Engineer: A proline in a loop of the target, an AMMECR1 domain-containing protein, sits against a helix of our 80-residue minibinder.

The target sequence is: MKPAELARLTVEKYIKERQAPLAPSALIGIDVEKAGTFVSIKTNDGDLRGCIGTIFPTKSTVIEEIIHNAITAATEDPRFEEIQRQELNSLIYSVDILYPPEPVRSFDELDPKIYGIIVAAKSGRQALLLPDLEGIDTVEDQVGICKNKAGIPLNESIAIQRFKVERHPE

The starting binder is: DDDEERRRRMRRRMRRFLRKVREGIREDPEAFTDDFLAQVIMFEQMLANPGTDDEALMEAYVQLYFQFNNFVGAGYQFPQ

The two are predicted to dock like this:
Amino acid sequence: MKPAELARLTVEKYIKERQAPLAPSALIGIDVEKAGTFVSIKTNDGDLRGCIGTIFPTKSTVIEEIIHNAITAATEDPRFEEIQRQELNSLIYSVDILYPPEPVRSFDELDPKIYGIIVAAKSGRQALLLPDLEGIDTVEDQVGICKNKAGIPLNESIAIQRFKVERHPE
Amino acid sequence: DDDEERRRRMRRRMRRFLRKVREGIREDPEAFTDDFLAQVIMFEQMLANPGTDDEALMEAYVQLYFQFNNFVGAGYQFPQ
Repeated sequence: MKPAELARLTVEKYIKERQAPLAPSALIGIDVEKAGTFVSIKTNDGDLRGCIGTIFPTKSTVIEEIIHNAITAATEDPRFEEIQRQELNSLIYSVDILYPPEPVRSFDELDPKIYGIIVAAKSGRQALLLPDLEGIDTVEDQVGICKNKAGIPLNESIAIQRFKVERHPE
Repeated sequence: DDDEERRRRMRRRMRRFLRKVREGIREDPEAFTDDFLAQVIMFEQMLANPGTDDEALMEAYVQLYFQFNNFVGAGYQFPQ
């Protein structure tokens, strides 16, 4: 089973039955025991429908991490209502497996196509952007959008971390 | 109409979230920054006012949602 197929199975089962699926023993293309993951759900038209994840592992296995994050992305993303049964055939799933973030010392270490970023201010405000997102083509755009998501003024100094993902589309 | 009903469901969801936030603050007030606490007060006022712009309310809600989950250690993030 591929990671995105697990995400689909999980969302469909949960929306229909309010039960998580039984965890498979392994996933195709996944060789790590634990990882942070993001589950992305889009409509057939390409519009975002839900995307929630974890930077660091919170579950015993990456499989359990994907199952939990799939349910959360489908039902708890604050930007959207819970996914409804009648939508299920119109959804497209993707799973990102995160490599551990590392601190960045200059913008030269960033590349919006290769690295996601995490920005944090002393106020505790924080936000994240995944790598290779449509419409985010420059470091300046990536950092600016991420600061805006966190409500951090453009002139306020921030700490930046970068990370890679392994993207598993459907 | 569907838009008005959707707006009402979202505001109910926001009120449930605000109750969870207030409970979390009561249980461990030192876990949260003064900046976050000020944002919660502002959001309460916005949500209590039926005339608050829906887009402004949603923006405030999303920012608080992810900050709160960071402070309580849930670790949830959204990428866009």

How do they meet?

Analyst: Every structure and binding effect here is computed, not measured. That proline, target P78, touches Y61, V62, Y65 and F66 on the binder's third helix. Binder R13, on the first helix, hydrogen-bonds to the backbone of target D77 and F80, while a short binder strand, residues 76 to 78, pairs with target G53. Each round is compared with the working design, the best so far.

Engineer: Is Q67L+Y76L expected to enhance or reduce affinity?

Analyst: It is expected to do neither, so the starting design stays. Binder position 67 touches target R125 either way. On the strand, leucine 76 keeps target I52 and T72 but gives up T54 and the hydrogen bond to H68, suggesting that those tyrosine contacts are dispensable.

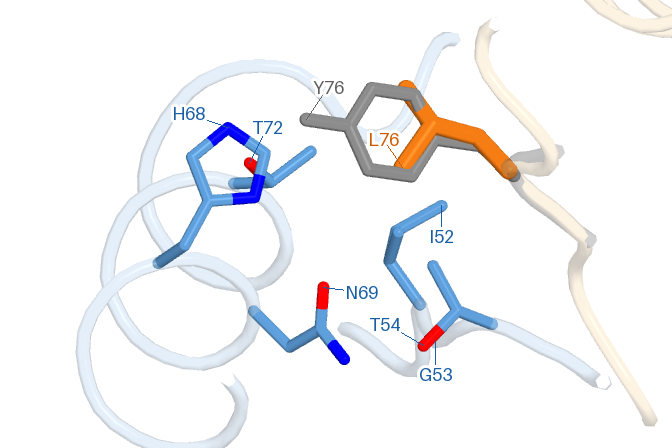
Y76L beside target I52, T54, H68 and T72, with the old side chain gray, the new one orange and target residues blue. Only one of the repeated predictions is pictured each time, with dashes for its possible hydrogen bonds; the text follows the consensus of the predictions, so the two can differ.

Engineer: Is R13N+Q63H going to bind worse?

Analyst: Yes, it is predicted to. Binder Q63, on the third helix, only grazes the target around N148 and K149, while R13 bonds to the loop backbone. The variant has no reliable placement, and neither swap can be blamed alone.

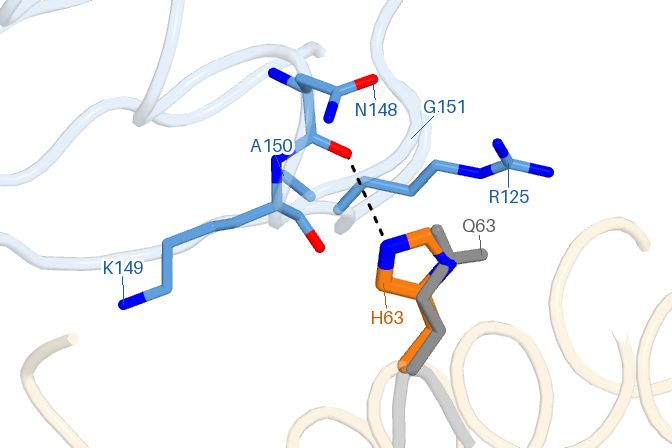
Q63H near target R125, N148, K149 and G151.

Engineer: How would you categorise R13M alone?

Analyst: As affinity-reducing, in the prediction. Its new contacts are uncertain, but methionine's side chain cannot donate arginine's hydrogen bonds to target D77 and F80, a plausible cause.

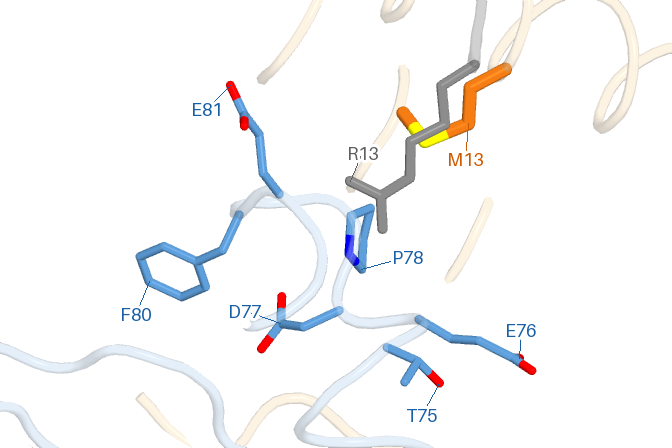
R13M beside target D77, P78 and F80.

Engineer: In what direction, if any, would R13H move binding?

Analyst: Downward, as modelled, again without a dependable bound structure. Histidine can donate hydrogen bonds, but it is shorter than arginine and mostly uncharged, so it may serve the target loop's carbonyls poorly.

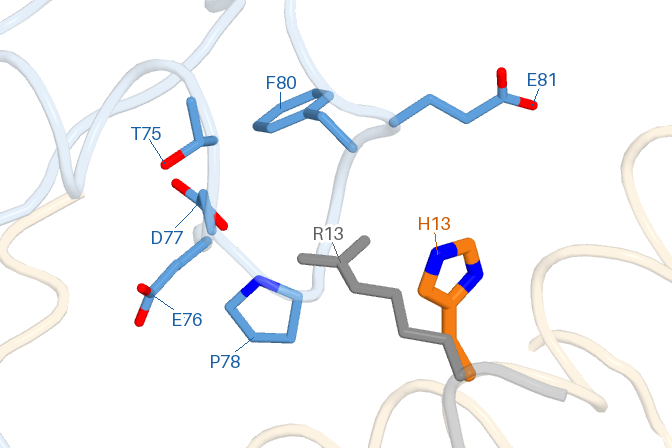
R13H beside target E76, D77 and F80.

Engineer: Does Y65H+F78V hold the target more tightly?

Analyst: Seemingly not; its predicted grip stays similar, and it is set aside. Histidine 65 keeps a ring against target P78 but loses the bond to the E76 backbone. Valine 78 keeps target R79 and trades K149 for I52 and P78, while binder F66 leaves I52. Gains and losses may cancel.

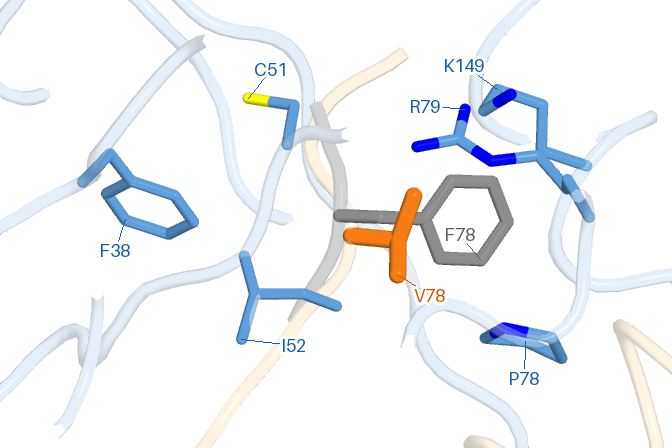
F78V among target I52, P78, R79 and K149.

Engineer: Tell me plainly whether F71Q+F78I helps or harms.

Analyst: Neither, by the prediction, so the working design is unchanged. Binder position 71 loses its contact with target G124. Isoleucine 78 lies against target P78 and R79 and preserves the backbone hydrogen bond to K149. Neither phenylalanine appears essential.

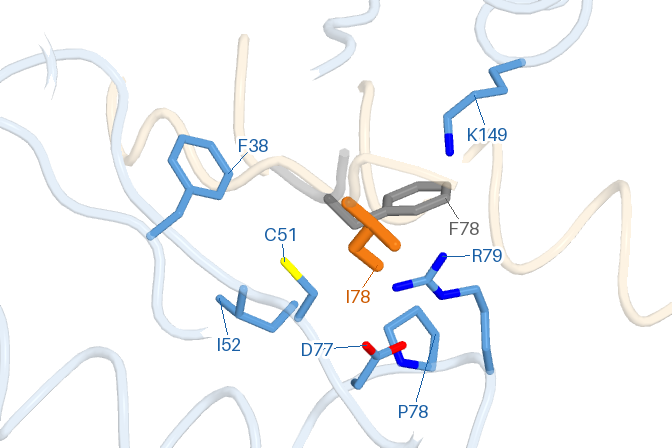
F78I among target P78, R79 and K149.

Engineer: Should we expect Q39K to raise or lower affinity?

Analyst: It is expected to lower it. Binder Q39, on the second helix, just brushes target R125. Lysine could bring like charges together, though that is an inference without a trustworthy pose behind it.

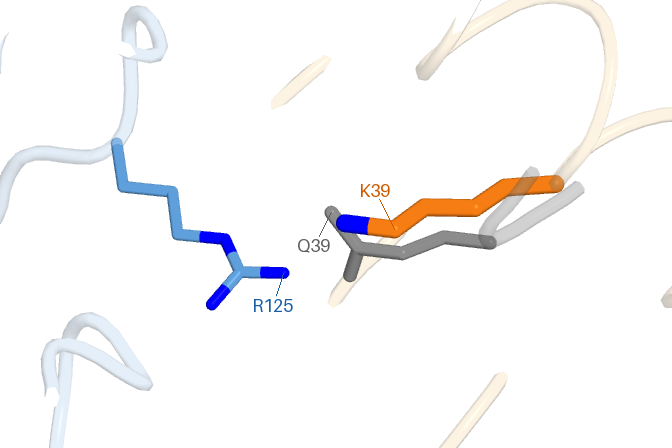
Q39K near target R125.

Engineer: Will Y65E bind worse?

Analyst: Yes, far worse, the prediction says. The binder's tyrosine covers target P78 and bonds to the E76 backbone. The variant cannot be placed with confidence, but losing the ring and bringing a negative charge near target E76 and D77 could both hurt.

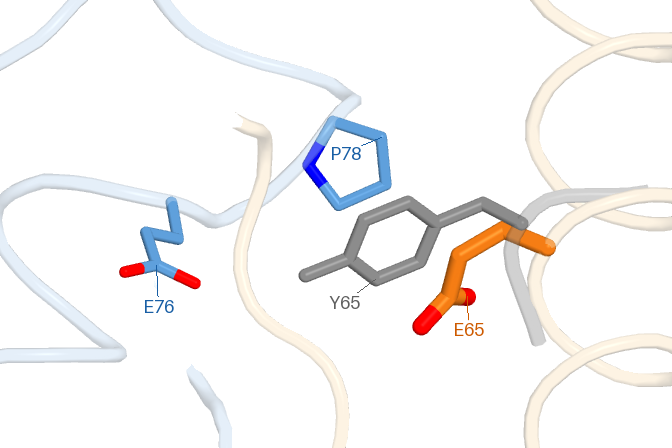
Y65E, laid onto the earlier design's pose, beside target E76 and P78.

Engineer: Is Y65M enhancing, reducing or neutral?

Analyst: Predicted to be reducing, with the binding arrangement unresolved. Hydrophobicity alone seems insufficient against target P78. Aromatic faces stack well on proline, which would also fit histidine being tolerated in the earlier pair.

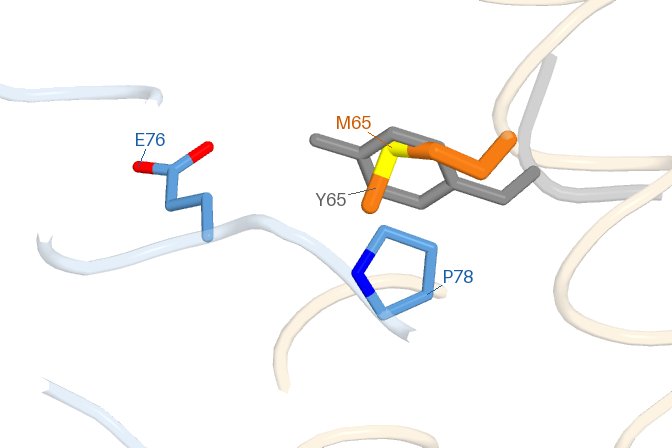
Y65M beside target E76 and P78.

Engineer: Which way, if any, does P79G move binding?

Analyst: Upward, as computed, and it becomes the working design. The binder's proline, just past the strand, rests on target F38, C51 and L130. Glycine instead forms backbone-to-backbone hydrogen bonds with C51 and L130, probably helped by its flexibility and the amide hydrogen that proline lacks. Elsewhere, binder Q39 engages target R125 and binder Q63 engages target N148 and A150, while the bonds from binder R13 to target D77 and binder T33 to target S123 disappear.

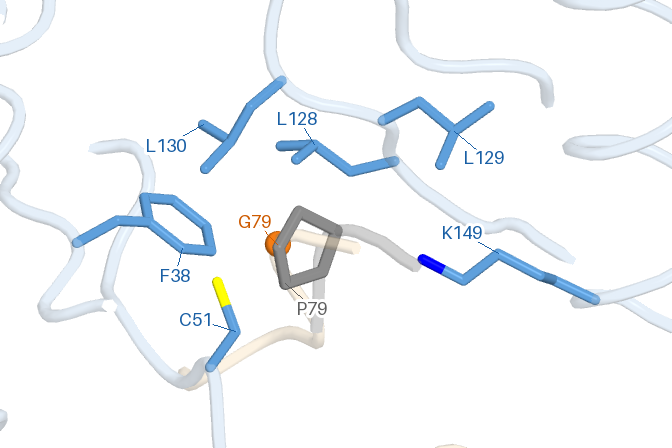
P79G among target F38, C51 and L130.

Engineer: Does adding M58L+Y76L tighten the hold?

Analyst: In the prediction, yes, and both swaps carry forward. Binder position 58 only skims target P78 and R79 before and after, and position 76 keeps target T72 but loses I52. Binder R13 and T33 regain their lost bonds, while binder F78 sheds some packing. These contacts don't clearly explain the gain or single out either swap.

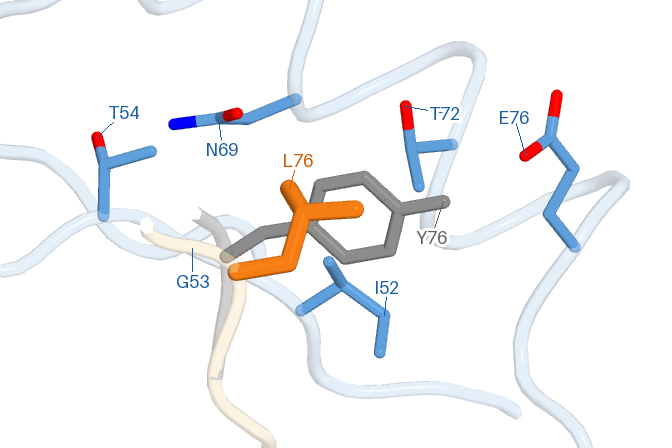
Y76L near target I52 and T72.

Engineer: Does Q77S help or harm?

Analyst: Neither, really, as modelled, so glutamine stays. Serine loses target I55 but keeps F38 and the backbone pairing with G53. That pairing may matter more than side-chain length at this strand position.

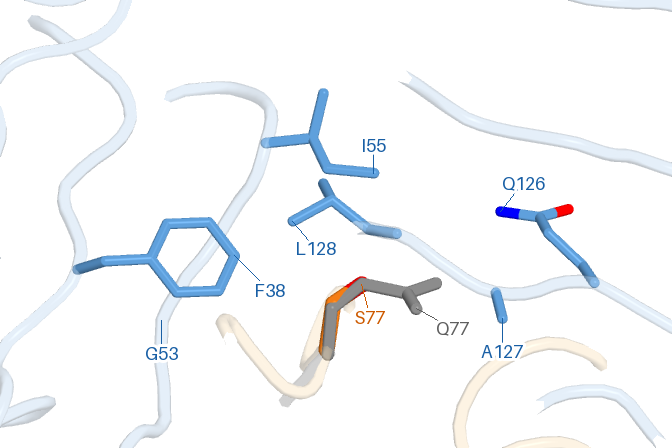
Q77S beside target F38, G53 and I55.

Engineer: What is R13K expected to do to affinity?

Analyst: It is expected to reduce it, so arginine stays. Lysine makes the same bonds to the backbone of target D77 and F80, and binder Y65 even gains one to target E76. The contacts leave this loss unexplained.

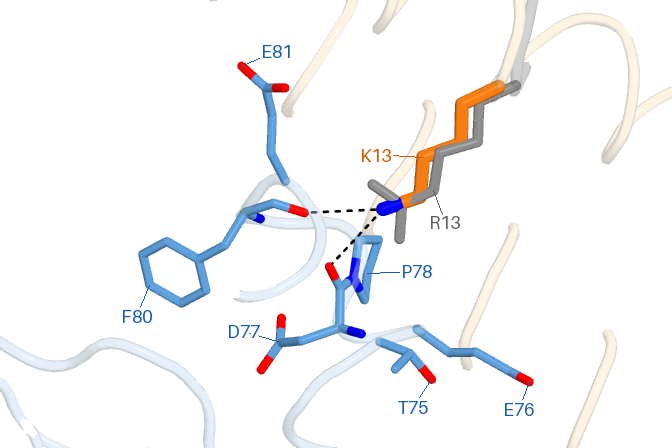
R13K beside target E76, D77 and F80.

Engineer: Is F66M+F78I going to bind worse?

Analyst: No, it is predicted to bind better, and both swaps join the working design. Binder position 66 moves from target I52 and P78 to A127 and K149. Isoleucine 78 exchanges target R79 for P78 and keeps its packing and backbone bond with K149. Binder Y65 loses its bond to the target E76 backbone. The new side chains may share the space better, but their contributions cannot be separated.

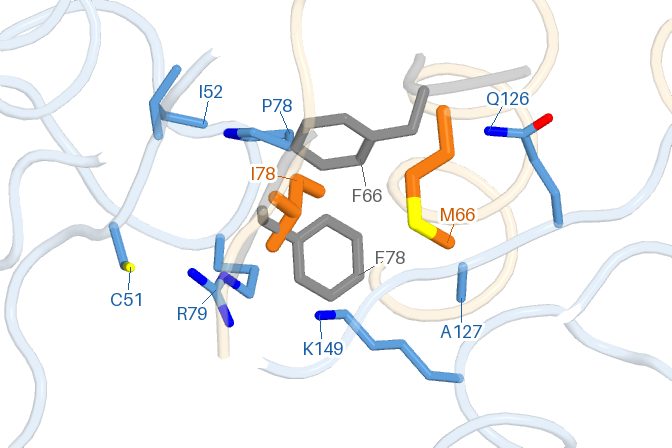
F66M and F78I among target I52, P78, R79, A127 and K149.

Engineer: Which category does Y65I+N70L fall into?

Analyst: Strongly affinity-reducing, by the prediction. Isoleucine 65 still touches target P78, but without an aromatic face. Leucine 70, further along the third helix, stays against target Q126 but loses asparagine's hydrogen bond to it. Binder T33 also stops packing against target S123. Either swap, or both, could be responsible.

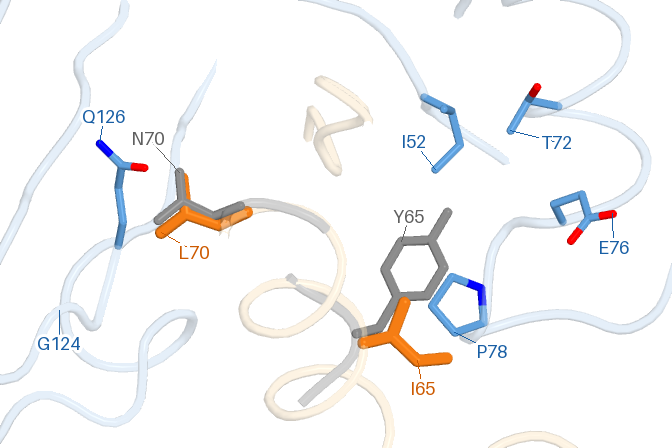
Y65I and N70L near target E76, P78, G124 and Q126.

Engineer: In what direction would D35L take binding?

Analyst: Downward, as computed. Binder D35, on the second helix, touches target S123 and forms a salt bridge with R125. Leucine hardly reaches that arginine, and binder T33 and F71 lose target S123 and G124 respectively. The charge pair probably steadies this edge of the interface.

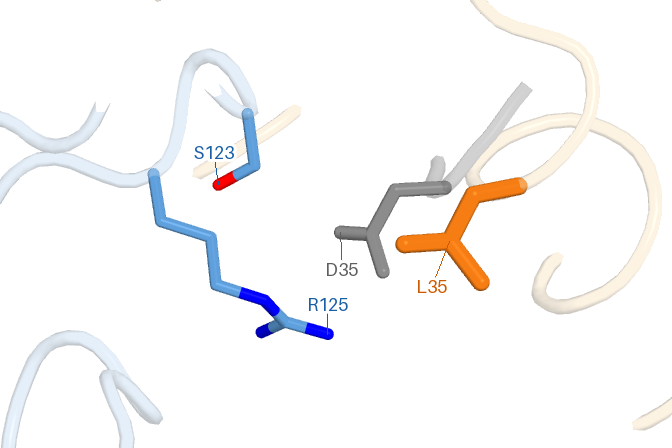
D35L beside target S123 and R125.

Engineer: On the present working design, does R13K grip more tightly?

Analyst: Seemingly yes; predicted binding improves, and lysine is kept. It retains the backbone bonds to target D77 and F80 and trades the one to E76 for T75, while resting against E76. Binder R9, M10 and L58 gain contacts with target Q84, F80 and R79 respectively, as binder T33 and D35 release target S123. Only F66M+F78I separates this round from the earlier lysine round, so that pair may alter how the binder seats itself.

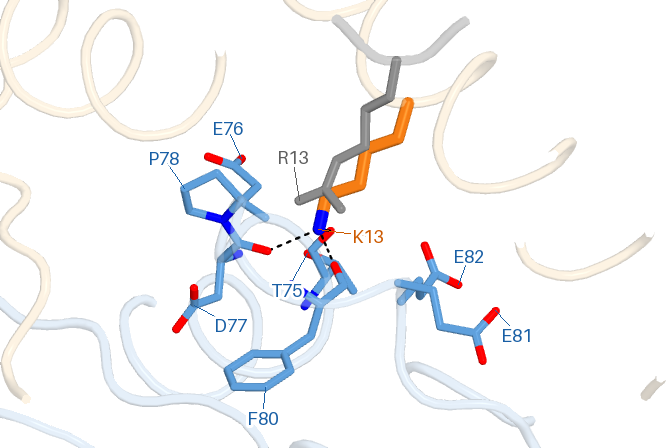
R13K beside target T75, E76, D77 and F80.

Engineer: Plainly, does T33S help or harm?

Analyst: Neither, in the prediction, and threonine stays. This binder loop position now has no lasting contact with the target, and serine adds none.

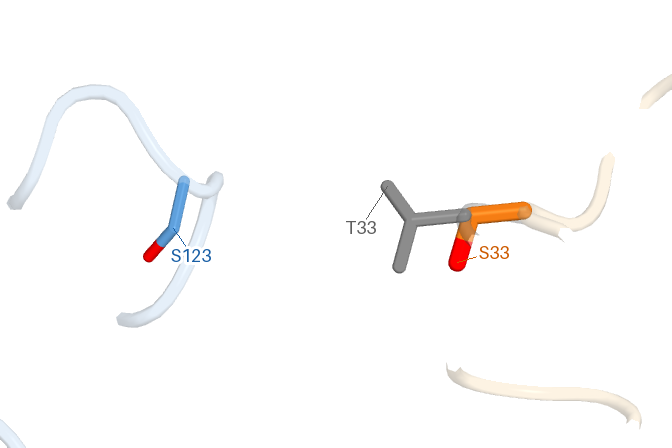
T33S near target S123.

Engineer: Which design comes out best overall?

Analyst: The one carrying R13K+M58L+F66M+Y76L+F78I+P79G. It is predicted to bind far better than the start, with a confidently modelled interface.

Its sequence is: DDDEERRRRMRRKMRRFLRKVREGIREDPEAFTDDFLAQVIMFEQMLANPGTDDEALLEAYVQLYMQFNNFVGAGLQIGQ

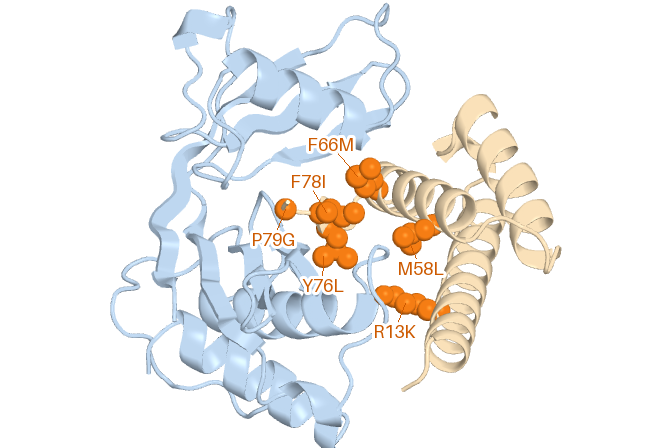
The final complex, with the target pale blue, the binder pale orange and side chains that differ from the start as orange spheres.

Engineer: So what does this target want from a binder?

Analyst: The predictions favor a hydrophobic cover for target P78, supplied by binder Y61, V62, Y65 and I78, apparently with a ring needed at 65. At binder position 13 they favor a long, positive donor for the target loop's carbonyls, with the choice of lysine or arginine depending on the surrounding design. Charge pairs flank this core: binder R9 with target E81, and binder D35 with target R125.

Along the binder's tail they favor backbone hydrogen bonds, from position 77 to target G53 and from glycine 79 to target C51 and L130, with room for smaller side chains at binder 76 and 77. M58L+Y76L and F66M+F78I are supported only as pairs. The predictions argue against methionine or histidine at binder 13, leucine in place of the acid at 35, lysine at 39 near target R125, and removing the ring at binder 65, especially for glutamate.